Designing an antibody for UPF0235 protein C4526_04410, one mutation at a time

Some protein surfaces offer a binder one deep pocket. This one, on the bacterial protein UPF0235 protein C4526_04410, offers a patchwork: greasy side chains from strands and a helix, with lysines and acids scattered between them and a stretch of exposed loop backbone. An antibody has to cover the greasy parts, satisfy the polar ones and avoid putting like charges together. The rounds below follow an antibody Fv, heavy chain (HC) and light chain (LC), as its residues were swapped. No assay was run: the structures and the effects on binding all come from a model's predictions.

Target sequence: MVNKPDPGGKNAVTLKIKVEPRSSRSGIAGPYGDALKVRLTSPPVEGRANKELIEVLSKEFGIPKKDVEIISGQGSKNKVVRLHNVQDVEDRLKKTTP
Starting antibody, HC then LC: VH: QVQLQESGPGLVKPSETLSLTCTVSGGSVSDFKDVWGWIRQPPGKGLEWIGSIFYGSLPLYNPSLKSRVTISVDTSKNQFSLKMNSMTAADTAVYYCARKHLNANDADDEGSPNLFDYWGQGTLVTVSS VL: QSALTQPPSVSGAPGQRVAISCTGSSANFADDGSVHWYQQLPRTAPKLLIYGTNKRPSGVPDRFSGSQSGTSASLVITGLQPEDEADYFCQSFDENANSKVFGTGTKVTVL

In silico complex, binder last:
Amino acid sequence: MVNKPDPGGKNAVTLKIKVEPRSSRSGIAGPYGDALKVRLTSPPVEGRANKELIEVLSKEFGIPKKDVEIISGQGSKNKVVRLHNVQDVEDRLKKTTP
Amino acid sequence: QVQLQESGPGLVKPSETLSLTCTVSGGSVSDFKDVWGWIRQPPGKGLEWIGSIFYGSLPLYNPSLKSRVTISVDTSKNQFSLKMNSMTAADTAVYYCARKHLNANDADDEGSPNLFDYWGQGTLVTVSS
Amino acid sequence: QSALTQPPSVSGAPGQRVAISCTGSSANFADDGSVHWYQQLPRTAPKLLIYGTNKRPSGVPDRFSGSQSGTSASLVITGLQPEDEADYFCQSFDENANSKVFGTGTKVTVL
Repeated sequence: MVNKPDPGGKNAVTLKIKVEPRSSRSGIAGPYGDALKVRLTSPPVEGRANKELIEVLSKEFGIPKKDVEIISGQGSKNKVVRLHNVQDVEDRLKKTTP
Repeated sequence: QVQLQESGPGLVKPSETLSLTCTVSGGSVSDFKDVWGWIRQPPGKGLEWIGSIFYGSLPLYNPSLKSRVTISVDTSKNQFSLKMNSMTAADTAVYYCARKHLNANDADDEGSPNLFDYWGQGTLVTVSS
Repeated sequence: QSALTQPPSVSGAPGQRVAISCTGSSANFADDGSVHWYQQLPRTAPKLLIYGTNKRPSGVPDRFSGSQSGTSASLVITGLQPEDEADYFCQSFDENANSKVFGTGTKVTVL
């Protein structure tokens, strides 16, 4: 199985994220349409959900928060996120999906 | 430009496993932005999504078929495959492989999830004794 | 999961306007740009005709247009041509089933 970062950047990967706010627990919930669903406990108020999303993805992919970049959809449940300096994305996605 | 071609047996006996392969040319199954799918169409009837695989490893399946379907990728052959167990006569259909492609002219291609823009020619699979 | 509902057939003379409805639930139409349309000519594979509700891929004539409102979407063909005689399928994502779903299909007949 081949590790395939985003062709536009070394060790960078772009993910489509569907956010589910106000959940009982946070974490990656698996495939949802063409996106990765991420549950957050925060309400979508004053950027709290975006801050929590960055924290969840930083933890799940083993990278610093500064390397998690929301590149579109800042105020939307449908986001595009770029992960920098990430390794073994396929293996990490397998571990984090039910 | 990008071409998809289905291959596999045209005849499968009841209770056996269907194994189909889609060979990709003019593009790469490794492209992390692409979604690779299987769709079927019983003769004279409508389309049914079977499942997709994206990010090279994340499958999503039609809930009504999930228990007997596996989709996988073989990057060394530039192929992705469908395995469907326990075939019955109701599974007789034309099987298509298909791809969602991120448009290089759109910045980051944010707005078009859950579609298929390139399709193979289809292969008829008949389930018969 | 249930298919999106389309009329079984519509017809028109060359040059006329026809419209095809595609009806589902709020789970199918939760987001703007959630409906795609495919044209299937006889004995051929489907081809993407409209994506994101109202966008045309390169090579699709501007006489094809789409819209979405509430739990319904519409494909409109103006200036109907003989080569438009085909089956047309809408497609969306069912958020409750986490499943891609196609419409029941509409045969367009050019008189």

Residues are numbered sequentially along each chain. In the starting model, HC Phe32 and Tyr55 covered the target's Leu15, with Val13, Val89 and Leu93 close by. HC Phe54 and LC Phe93 and Asn98 gathered around the target's Pro31 to Ala35 stretch, where LC Lys100 also paired with the acid Asp34. The long third HC loop ran near the target's Lys16. Each round changed the best design so far, and a variant replaced it only if it was predicted to bind better.

Round 1 tried N98M in the third LC loop. Asn98's side chain hydrogen-bonded to the backbone of the target's Pro31 and Gly33, and it also lay against Tyr32. For the N98M variant, the predicted strength of binding shrank sharply, so Asn98 stayed. The model could not place Met98 reliably. A likely reason is that Met, greasy and without a hydrogen-bonding amide, could not replace Asn's polar contacts with the backbone.

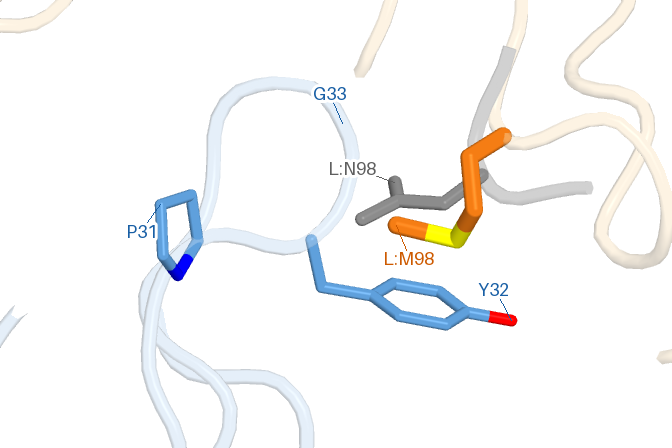
LC N98M, with the old side chain in gray, the new one in orange and the target's Pro31, Tyr32 and Gly33 in blue. Dashes in these pictures mark polar contacts in a single prediction; some don't hold up in repeat predictions, and the text doesn't count them.

Round 2 moved to the second HC loop with Y55S. Tyr55 rested on the target's Leu15 and Leu93, and its side chain hydrogen-bonded to the backbone of Lys16. With Y55S in place, the binder was predicted to underperform the best design so far, and the mutation was dropped. Ser55 only grazed Glu90, the modelled binding pose shifted, and neighboring Phe54 lost its contacts with Pro31, Asp34 and Ala35. Ser is probably too small to cover the greasy patch that Tyr had covered.

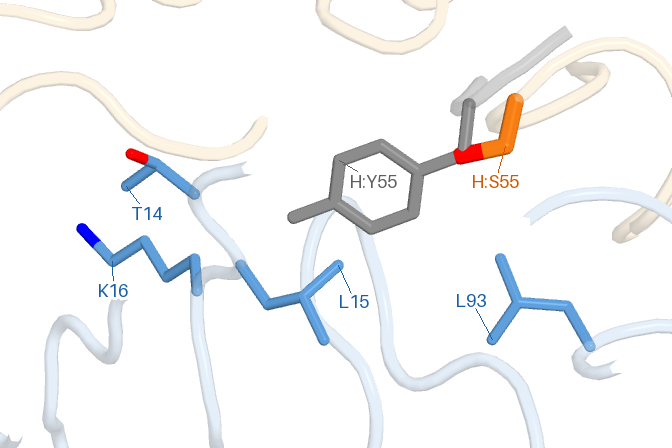
HC Y55S beside the target's Thr14, Leu15, Lys16 and Leu93.

Round 3 paired two HC mutations, S57T + A104P. Ser57, in the second loop, touched the target's Lys94, while Ala104, in the third, had no steady contact. One would expect this variant to bind the target more tightly than the design before it, and both mutations were carried forward. Thr57 now touched Glu90 as well as Lys94, and Pro104 lightly brushed Thr14, Lys16, Ile71 and Val80. The backbones of HC Asn103 and Asp106 also gained hydrogen bonds to Lys16. Thr's extra methyl group may have helped it reach further, but the pair was tested together, so neither mutation can claim the gain.

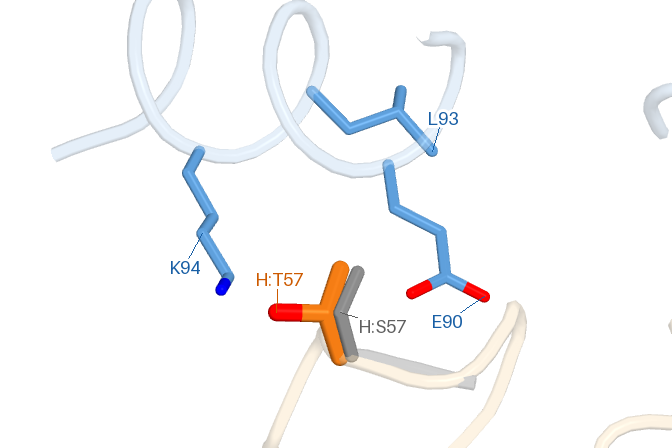
HC S57T near the target's Glu90, Leu93 and Lys94.

Round 4 trimmed the third HC loop with L102A. Leu102 lay against the target's Lys16 and Asp34. With L102A applied, binding was presumably maintained, but with no improvement the best design so far kept Leu102. Ala102 made no steady contact, and the backbone hydrogen bonds from Asn103 and Asp106 to Lys16, and from Ala107 to Ser72, disappeared. The contacts alone don't explain why losing so much was predicted to cost so little.

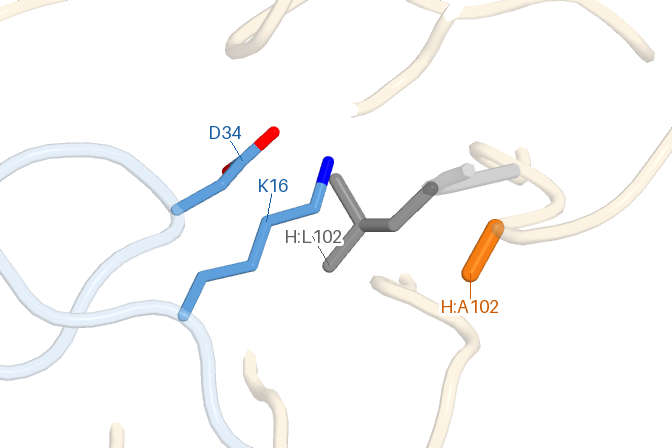
HC L102A near the target's Lys16 and Asp34.

Round 5 changed both chains at once: HC N105V + LC E95V. Asn105 lightly touched the target's Ile71, Ser72, Val80 and Arg82, and Glu95's backbone hydrogen-bonded to Tyr32. There was reason to expect much weaker binding from this pair, and neither mutation was kept. Neither new Val had a trustworthy position in the model. Both swaps replaced a polar or charged side chain with a greasy one, which may have suited these spots poorly, but the test can't say which did the damage.

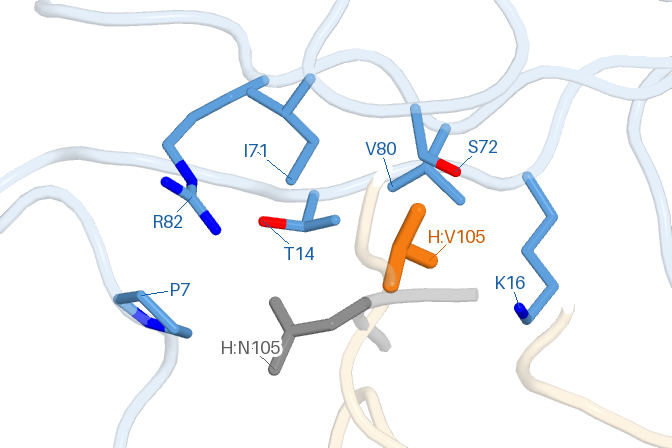
HC N105V, laid onto the earlier design's pose, near the target's Pro7, Thr14, Lys16, Ile71, Ser72, Val80 and Arg82.

Now let's talk about K33E, in the first HC loop, the subject of round 6. Lys33 had no steady contact with the target. The swap wasn't predicted to change binding noticeably, so Lys33 remained. Glu33 did find a partner: its side chain touched Thr14 and hydrogen-bonded to that residue's backbone. Meanwhile, Asn103 and Asp106 lost their backbone hydrogen bonds to Lys16, so gains and losses may simply have balanced.

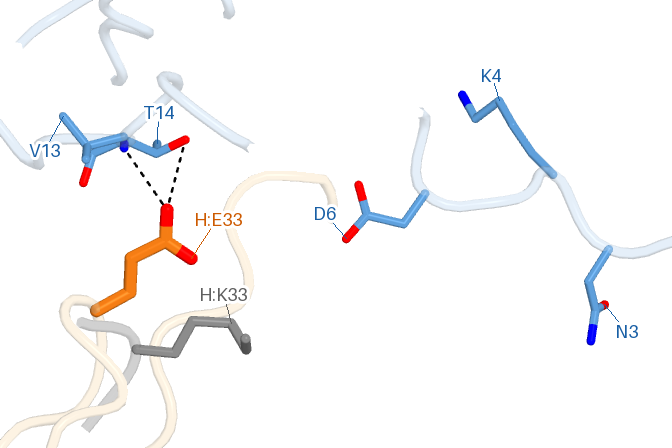
HC K33E near the target's Asn3, Lys4, Asp6, Val13 and Thr14.

Round 7 returned to the third LC loop with F93T. Phe93 sat against the target's Tyr32 and Gly33. For the F93T variant, the strength of binding was predicted to shrink by a wide margin, and Phe93 was retained. Thr93 could not be placed with confidence. Thr is smaller and less greasy than Phe, so it probably couldn't cover Tyr32 as well.

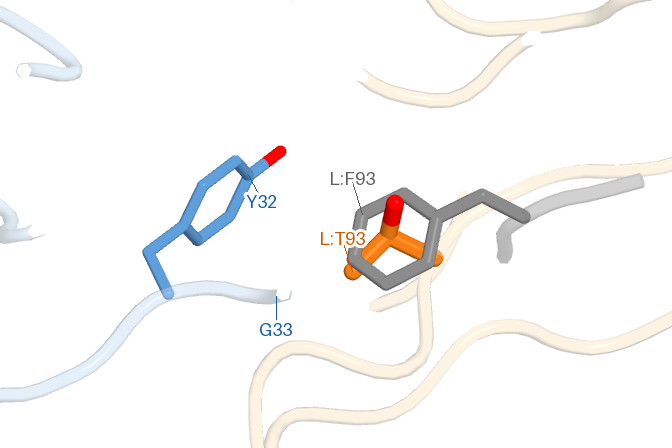
LC F93T beside the target's Tyr32 and Gly33.

Round 8 put a large ring into the third HC loop with D106Y. Asp106's backbone hydrogen-bonded to the target's Lys16. On assessment, the D106Y binder was predicted to fall far short of the best design so far, and Asp106 was restored. Tyr106 lay against Pro7 instead, and the bond to Lys16 was gone. The much bulkier side chain may have disturbed the loop, though these contacts hardly account for so large a drop.

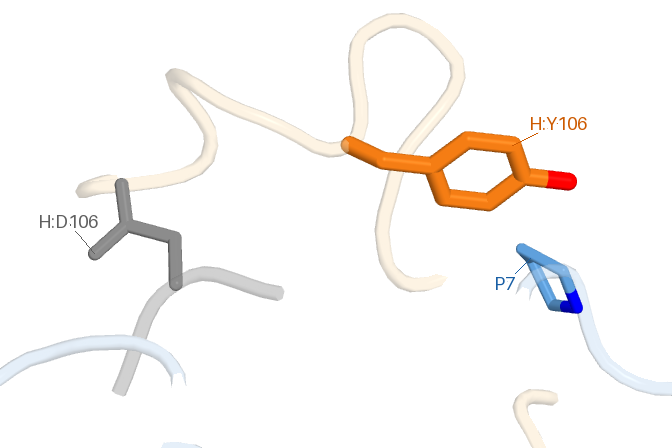
HC D106Y near the target's Pro7, with the old binder laid onto the new pose.

Round 9 changed two neighbors in the second HC loop, F54L + Y55G. Phe54 covered the target's Pro31, Asp34 and Ala35, while Tyr55 held Leu15, Leu93 and the backbone of Lys16. One would expect this variant to bind the target more weakly than the best design so far, and both mutations were discarded. Leu54 only skimmed Asp34 and Ala35, and Gly55 touched nothing steadily. The lost greasy surface probably mattered. Round 2 had already suggested that shrinking Tyr55 is costly, but this pair doesn't isolate the effect of F54L.

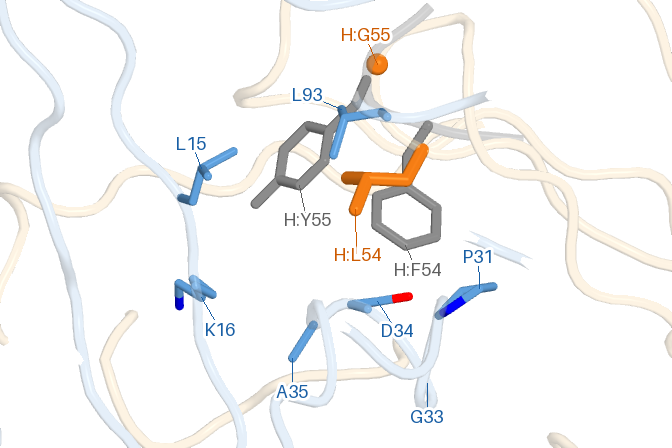
HC F54L and Y55G near the target's Leu15, Lys16, Pro31, Gly33, Asp34, Ala35 and Leu93.

Round 10 tried P113R, late in the third HC loop. Pro113 had no steady contact with the target. With P113R applied, binding was presumably enhanced, and Arg113 joined the best design so far. Its side chain hydrogen-bonded to the backbone of Ile17 and Lys79 and lay along Lys16 and Asn78. Arg is long and rich in hydrogen-bonding groups where Pro's side chain has none, which may explain the gain, even though Asn103 and Asp106 lost their backbone bonds to Lys16.

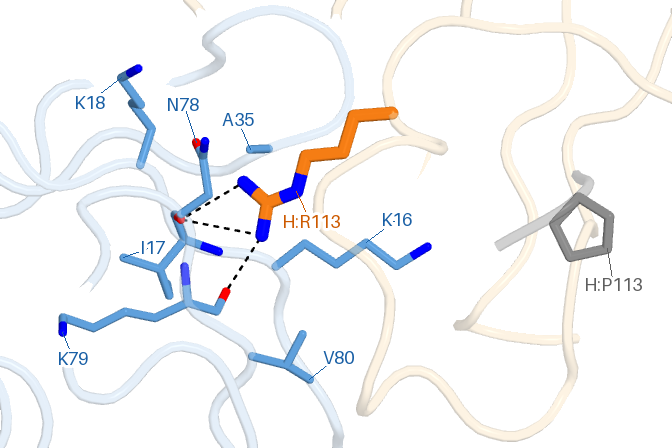
HC P113R near the target's Lys16, Ile17, Lys18, Ala35, Asn78, Lys79 and Val80, with the old binder laid onto the new pose.

Round 11 combined F32M + D106K in the first and third HC loops. Phe32 covered the target's Val13, Val89 and Glu90, and Asp106 now just grazed Val80. There was reason to expect binding neither stronger nor weaker, and neither mutation was adopted. Met32 kept Val13 and Val89 but lost Glu90. Lys106 made only faint contacts with Lys16, Ser72 and Val80, and HC Asp109 lost its salt bridge to Lys16. Met is greasy too, so it may have covered the valines well enough.

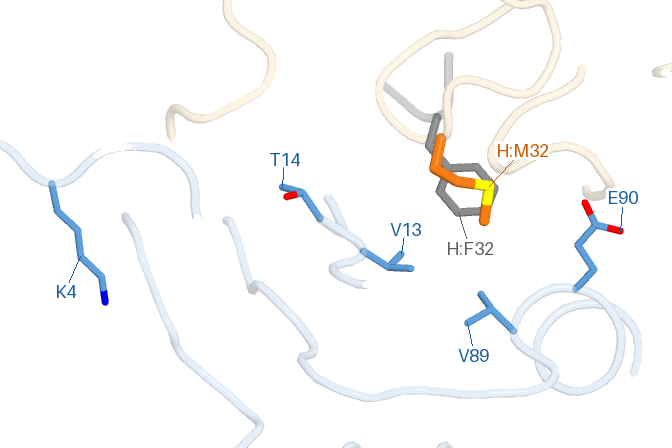
HC F32M near the target's Lys4, Val13, Thr14, Val89 and Glu90.

Let's talk about F54I, which round 12 tested alone. Phe54 still covered the target's Pro31, Asp34 and Ala35. The mutation was predicted to leave binding about where it was, so Phe54 stayed. Ile54 held on to Pro31 and Asp34 but let go of Ala35. Ile is smaller than Phe yet still greasy, which may be enough here.

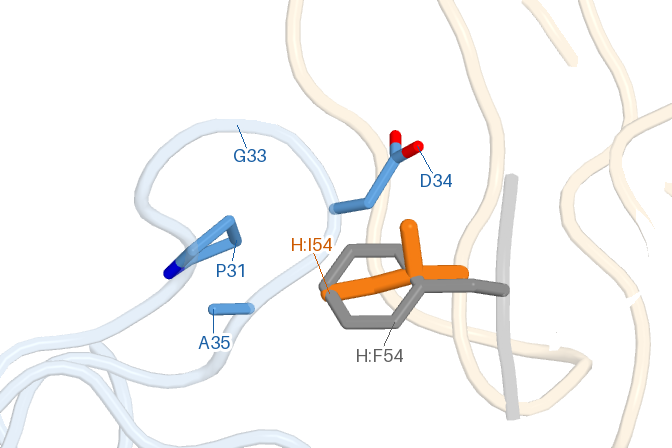
HC F54I near the target's Pro31, Gly33, Asp34 and Ala35.

Round 13 tested N114Y at the end of the third HC loop. Asn114 hydrogen-bonded to the target's Asp34 through its own backbone, and its side chain bonded to Asp34's backbone. For the N114Y variant, the predicted strength of binding shrank, and Asn114 was kept. Tyr114 retained the bond from its own backbone and touched Gly33, but the side-chain bond was lost. That missing polar contact is a plausible cause.

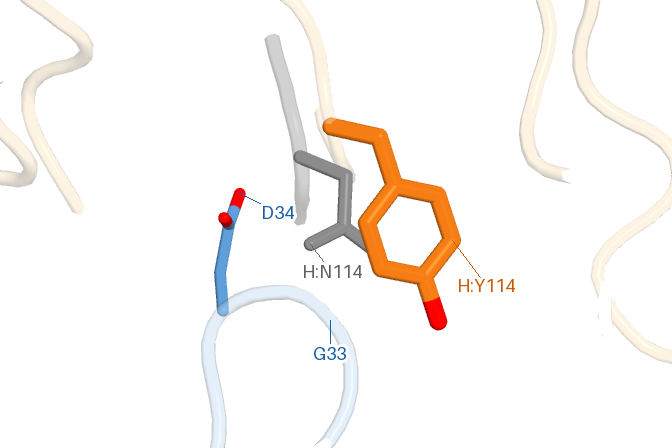
HC N114Y near the target's Gly33 and Asp34.

Round 14 joined Y55F + R113E, both in the HC. Tyr55 still covered Leu15 and Leu93 and bonded to Lys16's backbone, while Arg113 held the backbone of Ile17 and Lys79. Assessed together, the two mutations left the binder performing far below the best design so far, by the model's estimate, and both were rejected. Phe55 kept its greasy contacts but not the hydrogen bond. Glu113 formed a salt bridge with Lys16, yet the pose shifted and Phe54 lost Asp34. The new charge pairing apparently didn't make up for the lost hydrogen bonds, though the two mutations' shares can't be separated.

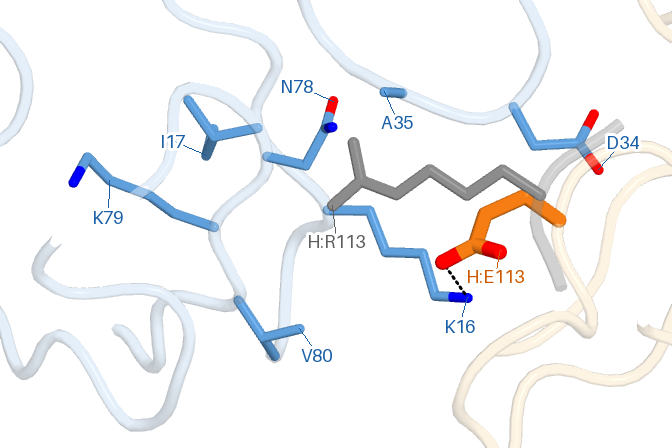
HC R113E near the target's Lys16, Ile17, Asp34, Ala35, Asn78, Lys79 and Val80.

Round 15 shortened an acid in the third HC loop with E110D. Glu110 hydrogen-bonded to the target's Ser76 and touched Asn78. One would expect the E110D variant to bind the target just as tightly as the best design so far, which therefore kept Glu110. The shorter Asp110 reached nothing steadily, suggesting that Glu110's contacts contributed little.

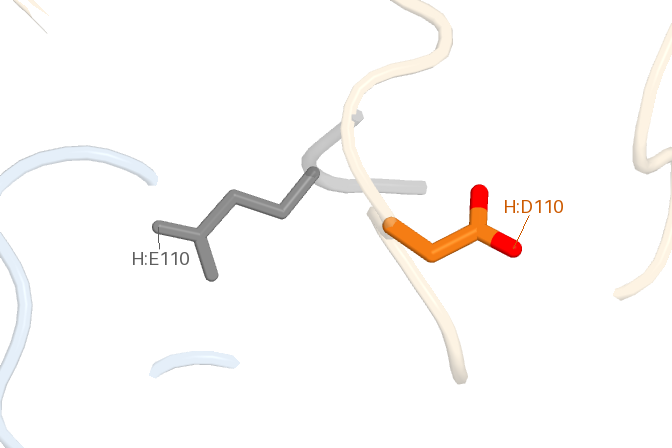
HC E110D, with the old binder laid onto the new pose and no target residue close enough to be drawn.

Round 16 revisited LC position 93 with F93L. Phe93 was still resting on the target's Tyr32 and Gly33. With F93L applied, binding was presumably maintained, and Phe93 kept its place. Leu93 touched the same two residues. Together with round 7, this suggests that the position needs a sizeable greasy side chain, not necessarily an aromatic one.

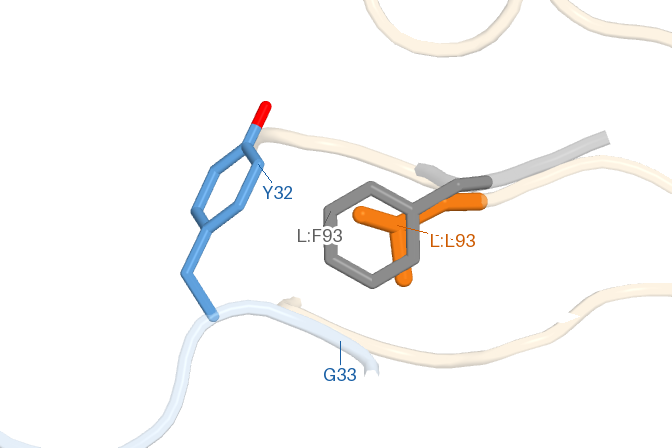
LC F93L beside the target's Tyr32 and Gly33.

Round 17 returned to HC position 33, this time with K33L. Lys33 was only brushing the target's Asp6 and Pro7. There was reason to expect that K33L made binding stronger, and it became part of the best design so far. Leu33 settled against Thr14, the backbones of Asn103 and Asp106 regained their bonds to Lys16, and Pro104's backbone bonded to Arg82. Glu33 had also touched Thr14 without a predicted gain, albeit in an earlier design, so a greasy side chain may suit this spot better than a charged one.

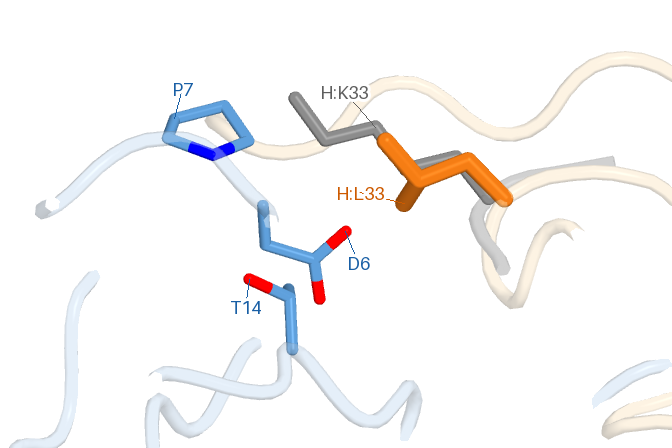
HC K33L near the target's Asp6, Pro7 and Thr14.

That variant was the overall best. It carries four mutations, all in the HC: K33L, S57T, A104P and P113R. Its binding is predicted to be far stronger than the starting antibody's.

Final antibody, HC then LC: VH: QVQLQESGPGLVKPSETLSLTCTVSGGSVSDFLDVWGWIRQPPGKGLEWIGSIFYGTLPLYNPSLKSRVTISVDTSKNQFSLKMNSMTAADTAVYYCARKHLNPNDADDEGSRNLFDYWGQGTLVTVSS VL: QSALTQPPSVSGAPGQRVAISCTGSSANFADDGSVHWYQQLPRTAPKLLIYGTNKRPSGVPDRFSGSQSGTSASLVITGLQPEDEADYFCQSFDENANSKVFGTGTKVTVL

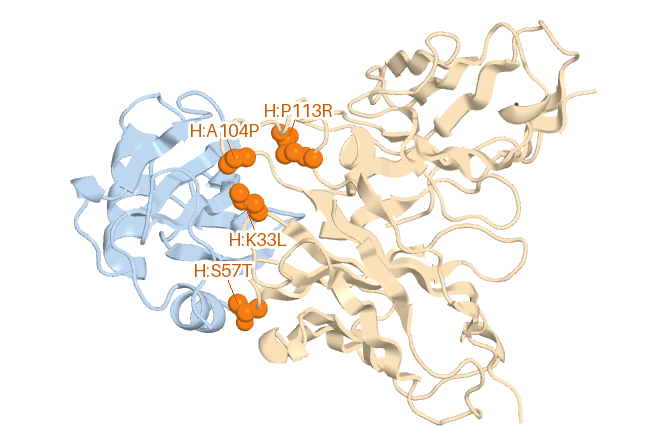
The whole final complex, with the target in pale blue, the binder in pale orange and the side chains that differ from the start as orange spheres.

What does this target want from a binder? The predictions favor greasy cover in several places. HC position 55 wants a large side chain over Leu15 and Leu93, and Tyr is the safest choice: Ser was predicted to be worse, as were Gly and Phe when each was paired with another mutation. HC position 54 faces Pro31 and tolerated Ile, while LC position 93 accepted Leu but not Thr against Tyr32. HC position 32 may accept Met over Val13 and Val89, and HC position 33 favored Leu beside Thr14.

Polar side chains matter where the target exposes its backbone. The predictions favor keeping LC Asn98 at Pro31 and Gly33, and HC Asn114 at Asp34. At HC position 113, Arg was favored over Pro, but its contacts were not steady in the final model, so the reason remains uncertain. Thr57 and Pro104 came as a pair, and their separate value is unknown. LC Lys100, facing Asp34, was never varied, but its opposite charge fits.

The main things to avoid are small replacements at HC Tyr55, a small polar residue at LC Phe93, and the loss of either Asn. A bulky ring at HC position 106 also looks risky. HC Leu102 and Glu110 seem more forgiving, since trimming either was predicted to change little.